# Side-chain requirements of a minibinder against Plexin-A4

An exposed β-sheet bordered by polar loops poses a mixed chemical problem. A partner must cover the nonpolar side chains of the strands while compensating hydroxyl, amide and carboxylate groups for the water they lose. The site considered here, on an IPT/TIG domain of mouse Plexin-A4, was of this kind, and its partner was a helical minibinder of 94 residues. Every verdict on binding came from a predicted interface, with structures and outcomes alike computed rather than measured.

Target sequence: LTLADLKPNRGPMSGGTQVTITGTNLNAGSNVVVMFGSQPCLFHRRSPSYIICNTTSSEEVLDMKVTVQVDRARIRQDLVFQYV

Starting binder: SLIYRKVRSWIRILKYLLKITKNKKVIKSIKIIIKKLKKYIKTRKKMATTIKKTIINSLKIILKKTKKSIVYIIARPLLTNMKSFLKIIPSHHS

Here is the predicted structure of the unmutated complex.
């Protein structure tokens, strides 16, 4: 299970941006959580090659580390989402 | 304003949690918080100290009951953020 990219990689602090995260084996497991820093990206749908989620608001204009957790497996890559 | 935007975002997150949680006590606690936050947005008035305590206690129940699930991952930073927020907004004694 790997993460390759996210598009878009930036969006407004108000949230509501639909983000597509690409990778491999992304439909494994039963449960998925996507976090941009401490802010969830609310899961919408997934396939073997992508996860789609919607951002929530942030207090800060910052680069947020992208974390994807599928069941108990946490995946962290060099992916960043920038709130602007 | 930024305050009400943040509260609306929390309501959105809490509604998402309702979709994915199965525990009846957790569902009840989430609904309590949503109700109180919606009233705050609608009235835009000071929040009673008892209401602030109810929100915090309901979050604590959620965290206790969800410790081994993905709900906890989302809810834990929510508790931290709501505690800070509730300290800032004006209160009143009844």
């Amino acid at each position: 299970l790997t993460l390759a990219d996210l598009k878009p990689n930036r969006g407004p602090m108000s949230g509501g941006t639909q983000v597509t995260i690409t990778g491999t084996n992304l439909n494994a497991g039963s449960n998925v959580v996507v976090m941009f820093g401490s802010q969830p990206c609310l899961f919408h749908r997934r396939s073997p090659s992508y996860i789609i989620c919607n951002t929530t608001s942030s207090e800060e204009v910052l680069d947020m580390k992208v974390t994807v957790q599928v069941d108990r497996a946490r995946i962290r890559q060099d992916l960043v989402f920038q709130y602007v | 304003s930024l305050i009400y935007r943040k509260v609306r975002s929390w309501i959105r997150i809490l509604k998402y949690l309702l979709k994915i949680t199965k525990n009846k006590k957790v569902i009840k606690s989430i609904k309590i918080i949503i109700k109180k936050l919606k009233k705050y947005i609608k009235t835009r008035k000071k929040m009673a100290t008892t209401i602030k305590k109810t929100i915090i206690n309901s979050l604590k129940i959620i965290l206790k009951k969800t410790k081994k699930s993905i709900v906890y991952i989302i809810a834990r930073p929510l508790l931290t953020n709501m505690k800070s927020f509730l300290k800032i907004i004006p209160s009143h004694h009844s």

In the starting model, binder helix 1 ran from the target's loops onto its strands. Its Arg5 lay against target Ser14, Lys6 formed a salt bridge with Glu59, and Ser9 hydrogen-bonded to Ser57. Further along, binder Arg12, Ile13 and Tyr16 covered target Pro40, Leu42, Phe43 and Thr56. From helix 4, Ile70, Ile73 and Ile74 met target Asn31, Val33, Met35, Pro40 and Gln69.

Each step made a set of replacements in the best binder so far, called the parent. Because replacements came in groups, an outcome belonged to the whole group.

## The target's Glu59 loop and Val33 strand

In step 1, the Arg5→Lys/Lys6→Phe variant was predicted to bind far less tightly than the parent. The replacements shortened the side chain facing target Ser14 and removed the charge that had paired with target Glu59. The variant could not be placed reliably on the target, so no new contacts were available to explain the loss. The starting design was kept.

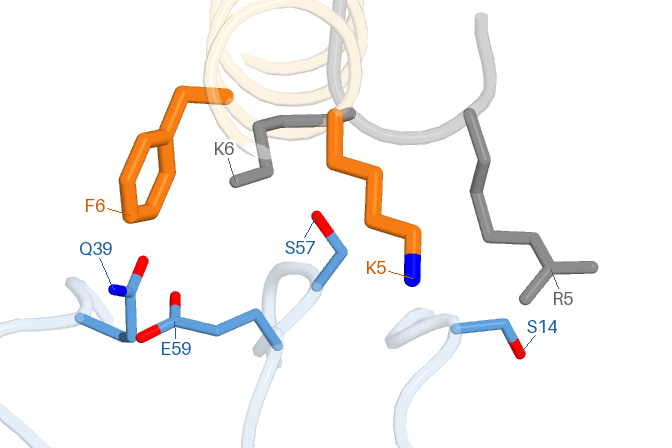
Arg5→Lys/Lys6→Phe near target Ser14, Ser57 and Glu59, with old side chains in gray, new ones in orange and target residues in blue. Here and below, any dashes link polar atoms that lie close in one sampled model; a bond that most other predictions lack is treated as absent in the text.

With Trp10→Lys/Ile70→Thr included in step 2, the binder was expected to outbind the parent. Trp10 had made no steady contact, whereas Lys10 formed a salt bridge with target Glu59. The smaller Thr70 still touched target Val33 but no longer Asn31. Binder Ser9 settled against target Ser57, while Arg12 left Leu42 and Ile73 left Met35 and Gln69. The added charge pair plausibly outweighed these losses, and both replacements were carried forward.

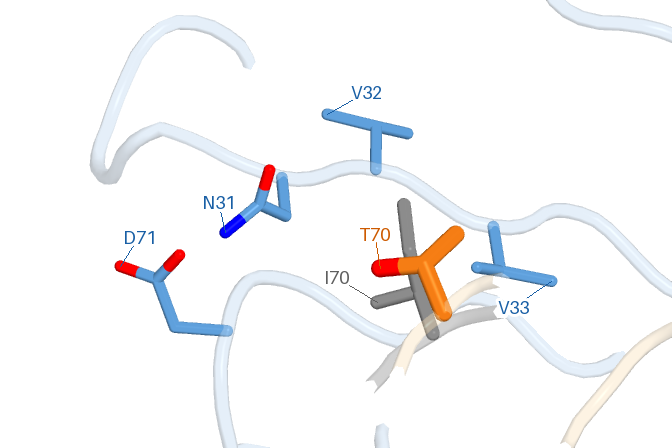
Ile70→Thr beside target Asn31, Val32 and Val33.

Step 3 introduced Ile13→Leu/Ile73→Leu/Asn81→Gln, and predicted affinity worsened greatly. Leu13 kept target Pro40 but lost Thr56, Leu73 added Met35 and Gln69 to its Val33 contact, and Gln81, like the asparagine, only grazed target Ser38 and Gln39. New hydrogen bonds reached target Phe43 and Gln69, but binder Ser9 lost its bonds to Ser57, and Arg5 left Ser14. Moving the branch point of the aliphatic side chains may have shifted helix 1 away from the loops. The parent was retained.

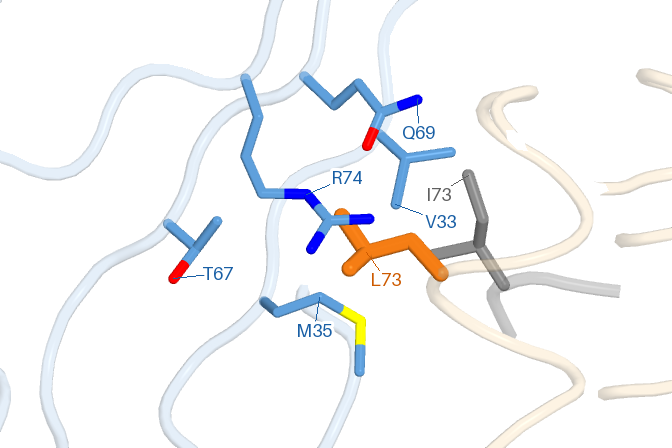
Ile73→Leu among target Val33, Met35 and Gln69.

## Target Ser57 and the strands under helix 4

After Ser9→Thr/Lys10→Trp/Lys65→Thr in step 4, the complex was predicted to form less readily. The restored tryptophan gave up the salt bridge to target Glu59. Thr9 kept its packing and side-chain hydrogen bond with target Ser57 but lost the bond to that residue's backbone, and binder position 65 had no steady contact in either form. Binder Arg12 gained contacts with target Leu42 and Thr55, which apparently did not make up for the polar losses. The variant was set aside.

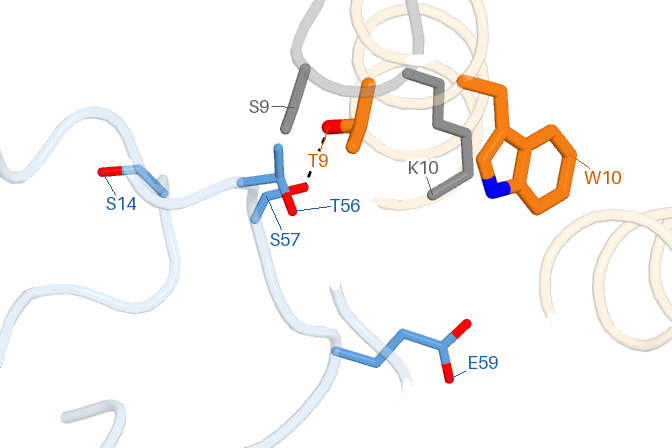
Ser9→Thr/Lys10→Trp with target Ser14, Thr56, Ser57 and Glu59.

In step 5, Ser9→Thr/Ile73→Thr weakened modelled binding. Thr9 again missed the backbone of target Ser57, and this time also lost its packing there. Thr73 exchanged target Val33 for contact with Met35 and a hydrogen bond to Gln69. Binder Lys10 parted from target Glu59 and Ile13 from Thr56, suggesting that threonine's extra methyl group at position 9, or the change on helix 4, had disturbed the seating of helix 1. Neither replacement was kept.

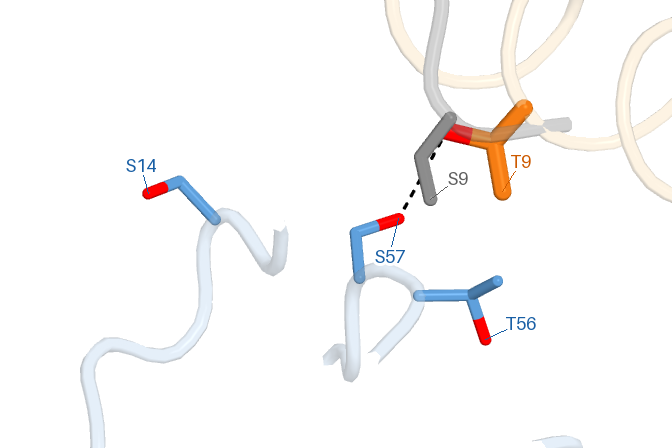
Ser9→Thr beside target Ser14, Thr56 and Ser57.

When Lys6→Ser/Ile73→Gln/Ile74→Gln was introduced in step 6, computed binding fell sharply. In the parent, Lys6 had touched target Ser57 and paired with Glu59, while the isoleucines had covered target Val33 and Pro40. The variant had no dependable bound arrangement. Polar amides were probably poor partners for that nonpolar patch, although the missing lysine could also have mattered. The parent stood.

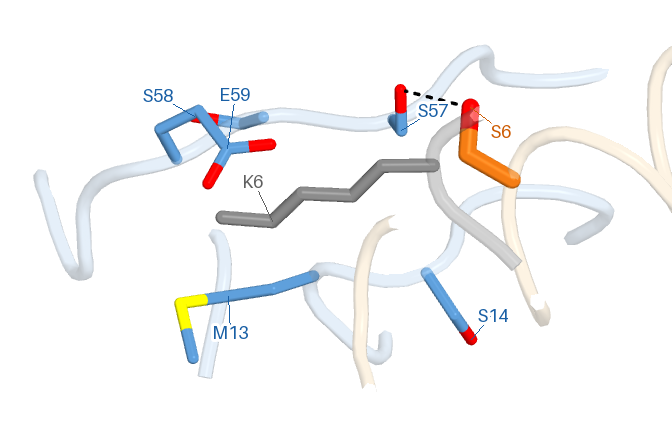
Lys6→Ser near target Met13, Ser14, Ser57 and Glu59.

## Along binder helix 1

The Arg5→Thr/Tyr16→Leu/Pro77→Thr variant of step 7 was predicted to bind much less tightly than the parent and was dropped. The original residues had rested on target Ser14, Leu42 and Ser38, respectively. With widely separated points altered and the resulting placement uncertain, the loss could not be assigned to any one of them.

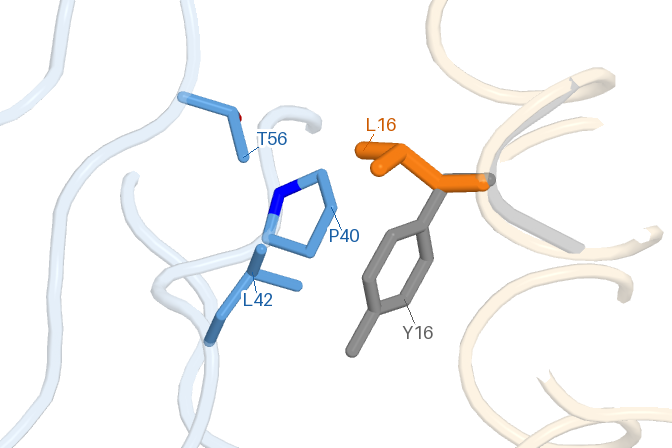
Tyr16→Leu with target Pro40, Leu42 and Thr56, the old binder laid onto the new pose.

Carrying Lys6→Phe/Ile51→Thr, the binder of step 8 was expected to outbind the parent by a wide margin. Phe6 gave up the lysine's salt bridge but lay against target Met13, Ser14, Ser57 and Glu59, spanning two loops. Binder Phe85 also came against Glu59, while position 51 made no steady contact before or after. The broad ring probably covered this surface better than a flexible charged chain. Phe6 had also been present in step 1, but in a different background that lacked, among other things, Lys10 as an alternative partner for Glu59. This variant became the parent.

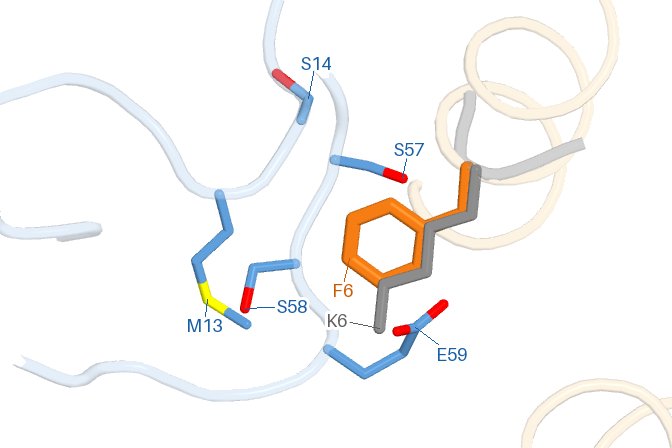
Lys6→Phe among target Met13, Ser14, Ser57 and Glu59.

Step 9 made Phe6→Arg/Ile61→Lys, and predicted affinity dropped steeply. Arg6 formed a salt bridge with target Glu59 but abandoned Met13, Ser14 and Ser57. Binder Ser9 and Asn81 lost hydrogen bonds, and binder Lys68 approached the like charge of target Arg72. Position 61 stayed out of the interface, so the contacts suggested that another charge pair could not substitute for the ring's packing. The parent was unchanged.

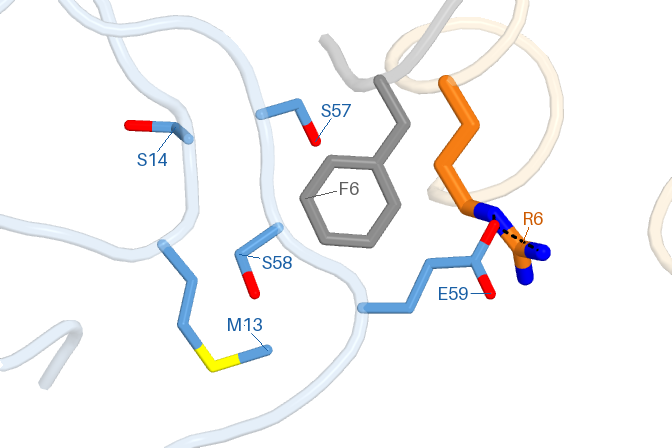
Phe6→Arg with target Met13, Ser14, Ser57 and Glu59.

Once the binder underwent Arg5→Lys/Ile13→Thr/Lys25→Ile in step 10, its complex was predicted to form far less readily. Arg5 had touched target Ser14, Ile13 had covered Pro40 and Thr56, and Lys25, on helix 2, had no lasting target contact. No trustworthy pose emerged, which left the cause unresolved, and the variant was discarded.

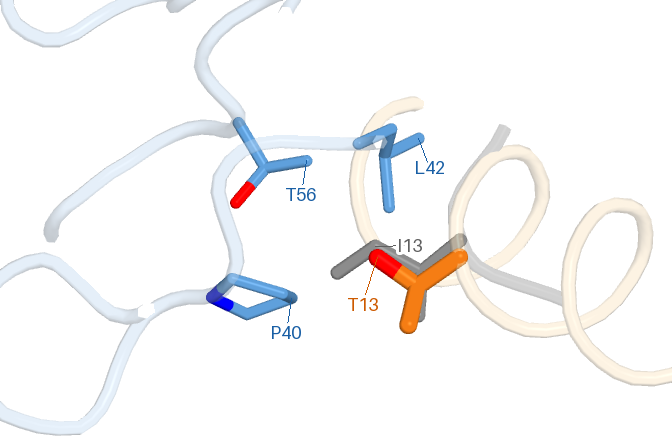
Ile13→Thr near target Pro40, Leu42 and Thr56.

In step 11, Ile13→Thr/Ser84→Arg left modelled binding about as it was. Thr13 only brushed target Pro40, Leu42 and Thr56, and binder position 84 had no steady contact either way. New interactions may have offset the looser packing, since binder Lys10 hydrogen-bonded to target Ser57, Tyr16 reached Phe43 and Ile73 reached Gln69. Threonine could thus be tolerated at position 13, making it a doubtful sole cause of the loss in step 10. The parent was kept.

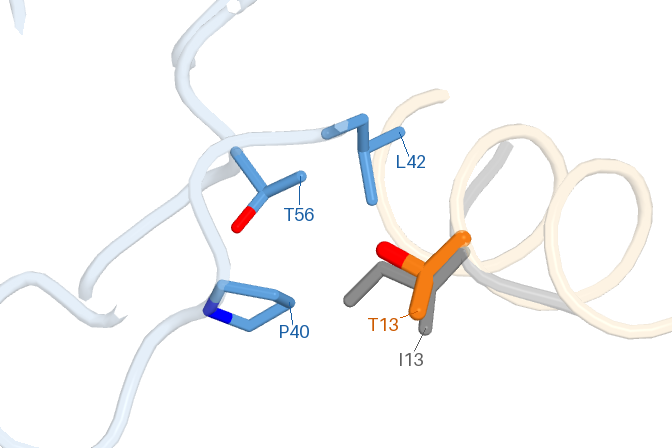
Ile13→Thr beside target Pro40, Leu42 and Thr56.

## The target surface from Asn31 to Leu42

When Tyr16→Leu/Thr70→His was introduced in step 12, predicted binding weakened greatly. Tyr16 had lain on target Leu42, and Thr70, in this parent, on Asn31 and Val33. The new side chains could not be located with confidence. Both Leu16 variants had lost a defined pose, which hinted at a need for the aromatic ring, although the bulkier His70 may have contributed here. Neither replacement was adopted.

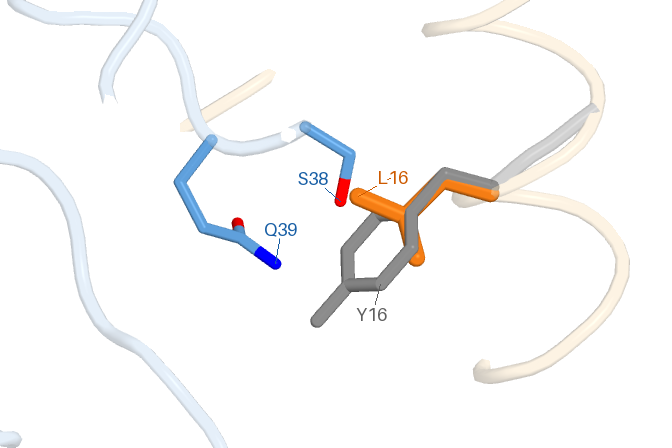
Tyr16→Leu with target Ser38 and Gln39, the old binder superimposed on the new pose.

The Arg12→Thr/Pro77→Gln variant of step 13 was computed to bind far less tightly than the parent. Locally, little seemed amiss: binder position 12 remained marginal, and Gln77 added target Met35 to the proline's contact with Ser38. However, binder Phe6 slid from target Met13 and Ser14 toward Ser58, Ser9 lost a hydrogen bond to Ser57, and binder Arg76 neared the similarly charged target Arg74. These indirect changes offered the likelier explanation, and the variant was set aside.

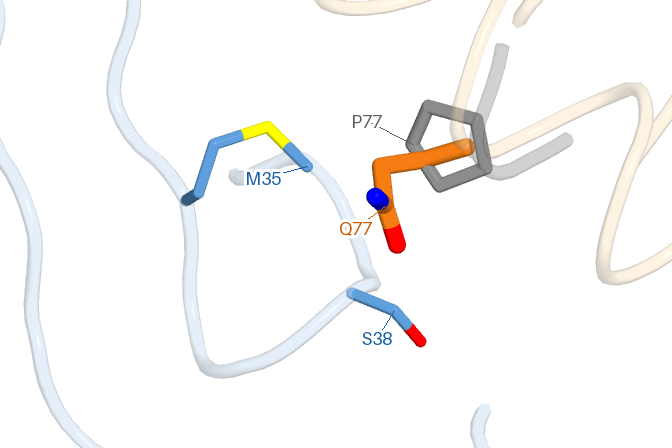
Pro77→Gln beside target Met35 and Ser38.

## The target loops bearing Ser14 and Glu59

With Phe6→Thr/Ser9→Thr/Ile13→Thr in step 14, the binder was expected to underperform the parent. Thr6 scarcely reached the loops that the ring had covered. Thr9 traded the hydrogen bonds to target Ser57 for one to the Ser14 backbone and nestled among Ser14, Gly15, Thr56 and Ser57. Thr13 kept target Thr56 and moved from Pro40 to Leu42. This rearrangement seemed insufficient to replace the aromatic packing, and the parent remained.

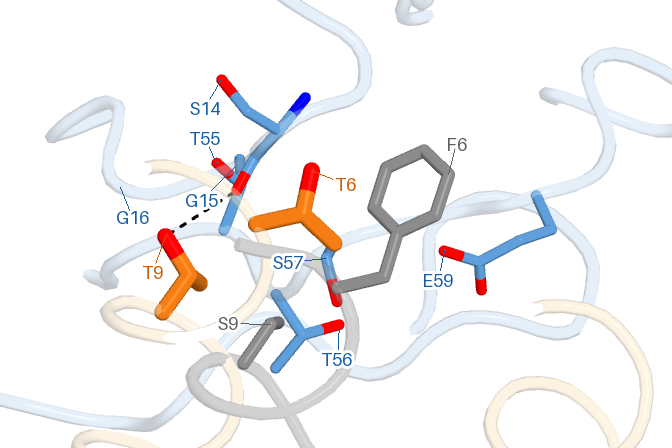
Phe6→Thr/Ser9→Thr among target Ser14, Gly15, Thr56, Ser57 and Glu59.

Step 15 brought Arg5→Lys/Ser84→Arg/Ile88→Lys, and predicted affinity improved slightly. Lys5 rested on target Ser14 as the arginine had, Arg84 made no steady contact, and Lys88 came just within reach of target Glu59. Binder Asn81 lost a hydrogen bond to target Gln39. Extra positive charge near the carboxylate may have helped, but the contacts did not clearly explain the gain. All three replacements were carried forward, so Lys5 and Phe6, paired in step 1, were not inherently incompatible.

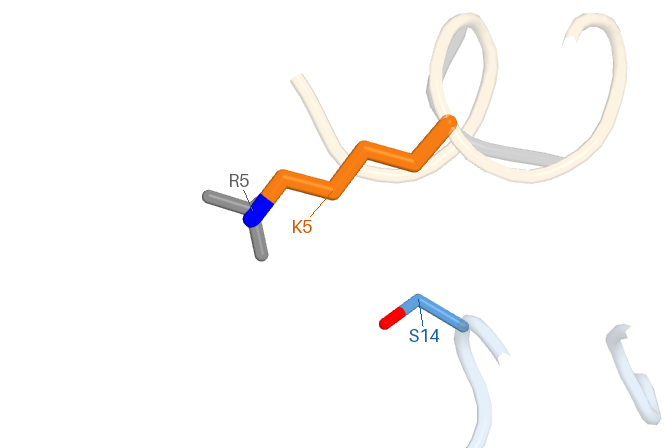
Arg5→Lys beside target Ser14.

After Phe6→Thr/Pro77→Thr/Phe85→Leu in step 16, the complex was predicted to form much less readily. Thr6 retained only target Glu59, and Leu85 merely skimmed that residue where Phe85 had pressed against it. Thr77 touched target Met35 and hydrogen-bonded to the Ser38 backbone, but binder Ile74 left target Val33, and binder Lys68 again approached target Arg72. Removing both rings from around Glu59 was a plausible cause, and the parent was retained.

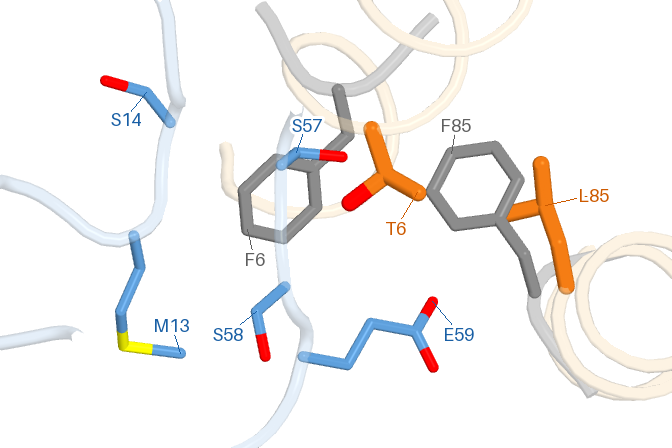
Phe6→Thr/Phe85→Leu with target Met13, Ser14, Ser57 and Glu59.

## The interface as a whole

The best design was that of step 15, which was predicted to bind far better than the start. It combined Arg5→Lys/Lys6→Phe/Trp10→Lys/Ile51→Thr/Ile70→Thr/Ser84→Arg/Ile88→Lys.

Final binder: SLIYKFVRSKIRILKYLLKITKNKKVIKSIKIIIKKLKKYIKTRKKMATTTKKTIINSLKIILKKTKKSTVYIIARPLLTNMKRFLKKIPSHHS

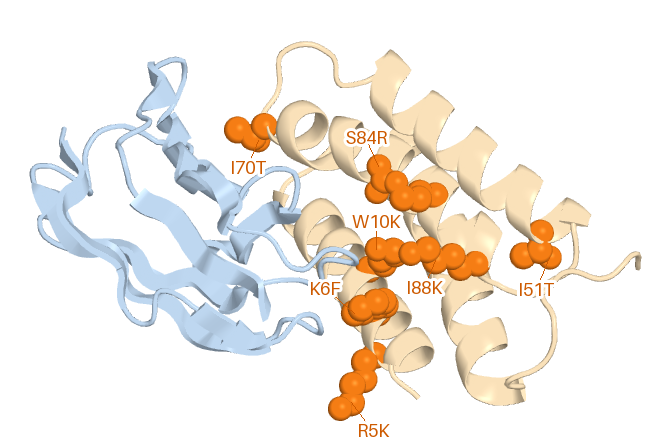
The whole final complex, with the target in pale blue, the binder in pale orange and the side chains that differ from the start as orange spheres.

On binder helix 1, the predictions favored phenylalanine at position 6, spanning target Met13, Ser14, Ser57 and Glu59, in company with a lysine at 10 to pair with Glu59. They preferred a small serine at 9, able to hydrogen-bond to both the side chain and the backbone of target Ser57, and tyrosine at 16 over target Leu42 and Phe43. Position 5 could hold arginine or lysine, and position 13 isoleucine or, in one background, threonine.

On helix 4, the favored designs placed threonine at 70 and nonpolar isoleucines at 73 and 74 over the patch formed by target Val33 and Pro40. They kept Pro77 and Asn81 at target Ser38, and the Phe85 ring against Glu59.

Although no replacement was tested alone, the predictions argued against small or charged residues at binder position 6, threonine at 9, leucine at 16, polar residues at 73 and 74, and replacement of Pro77. Additional contacts on the strands were not favored when they came with a loss of helix 1 contacts on the target's loops.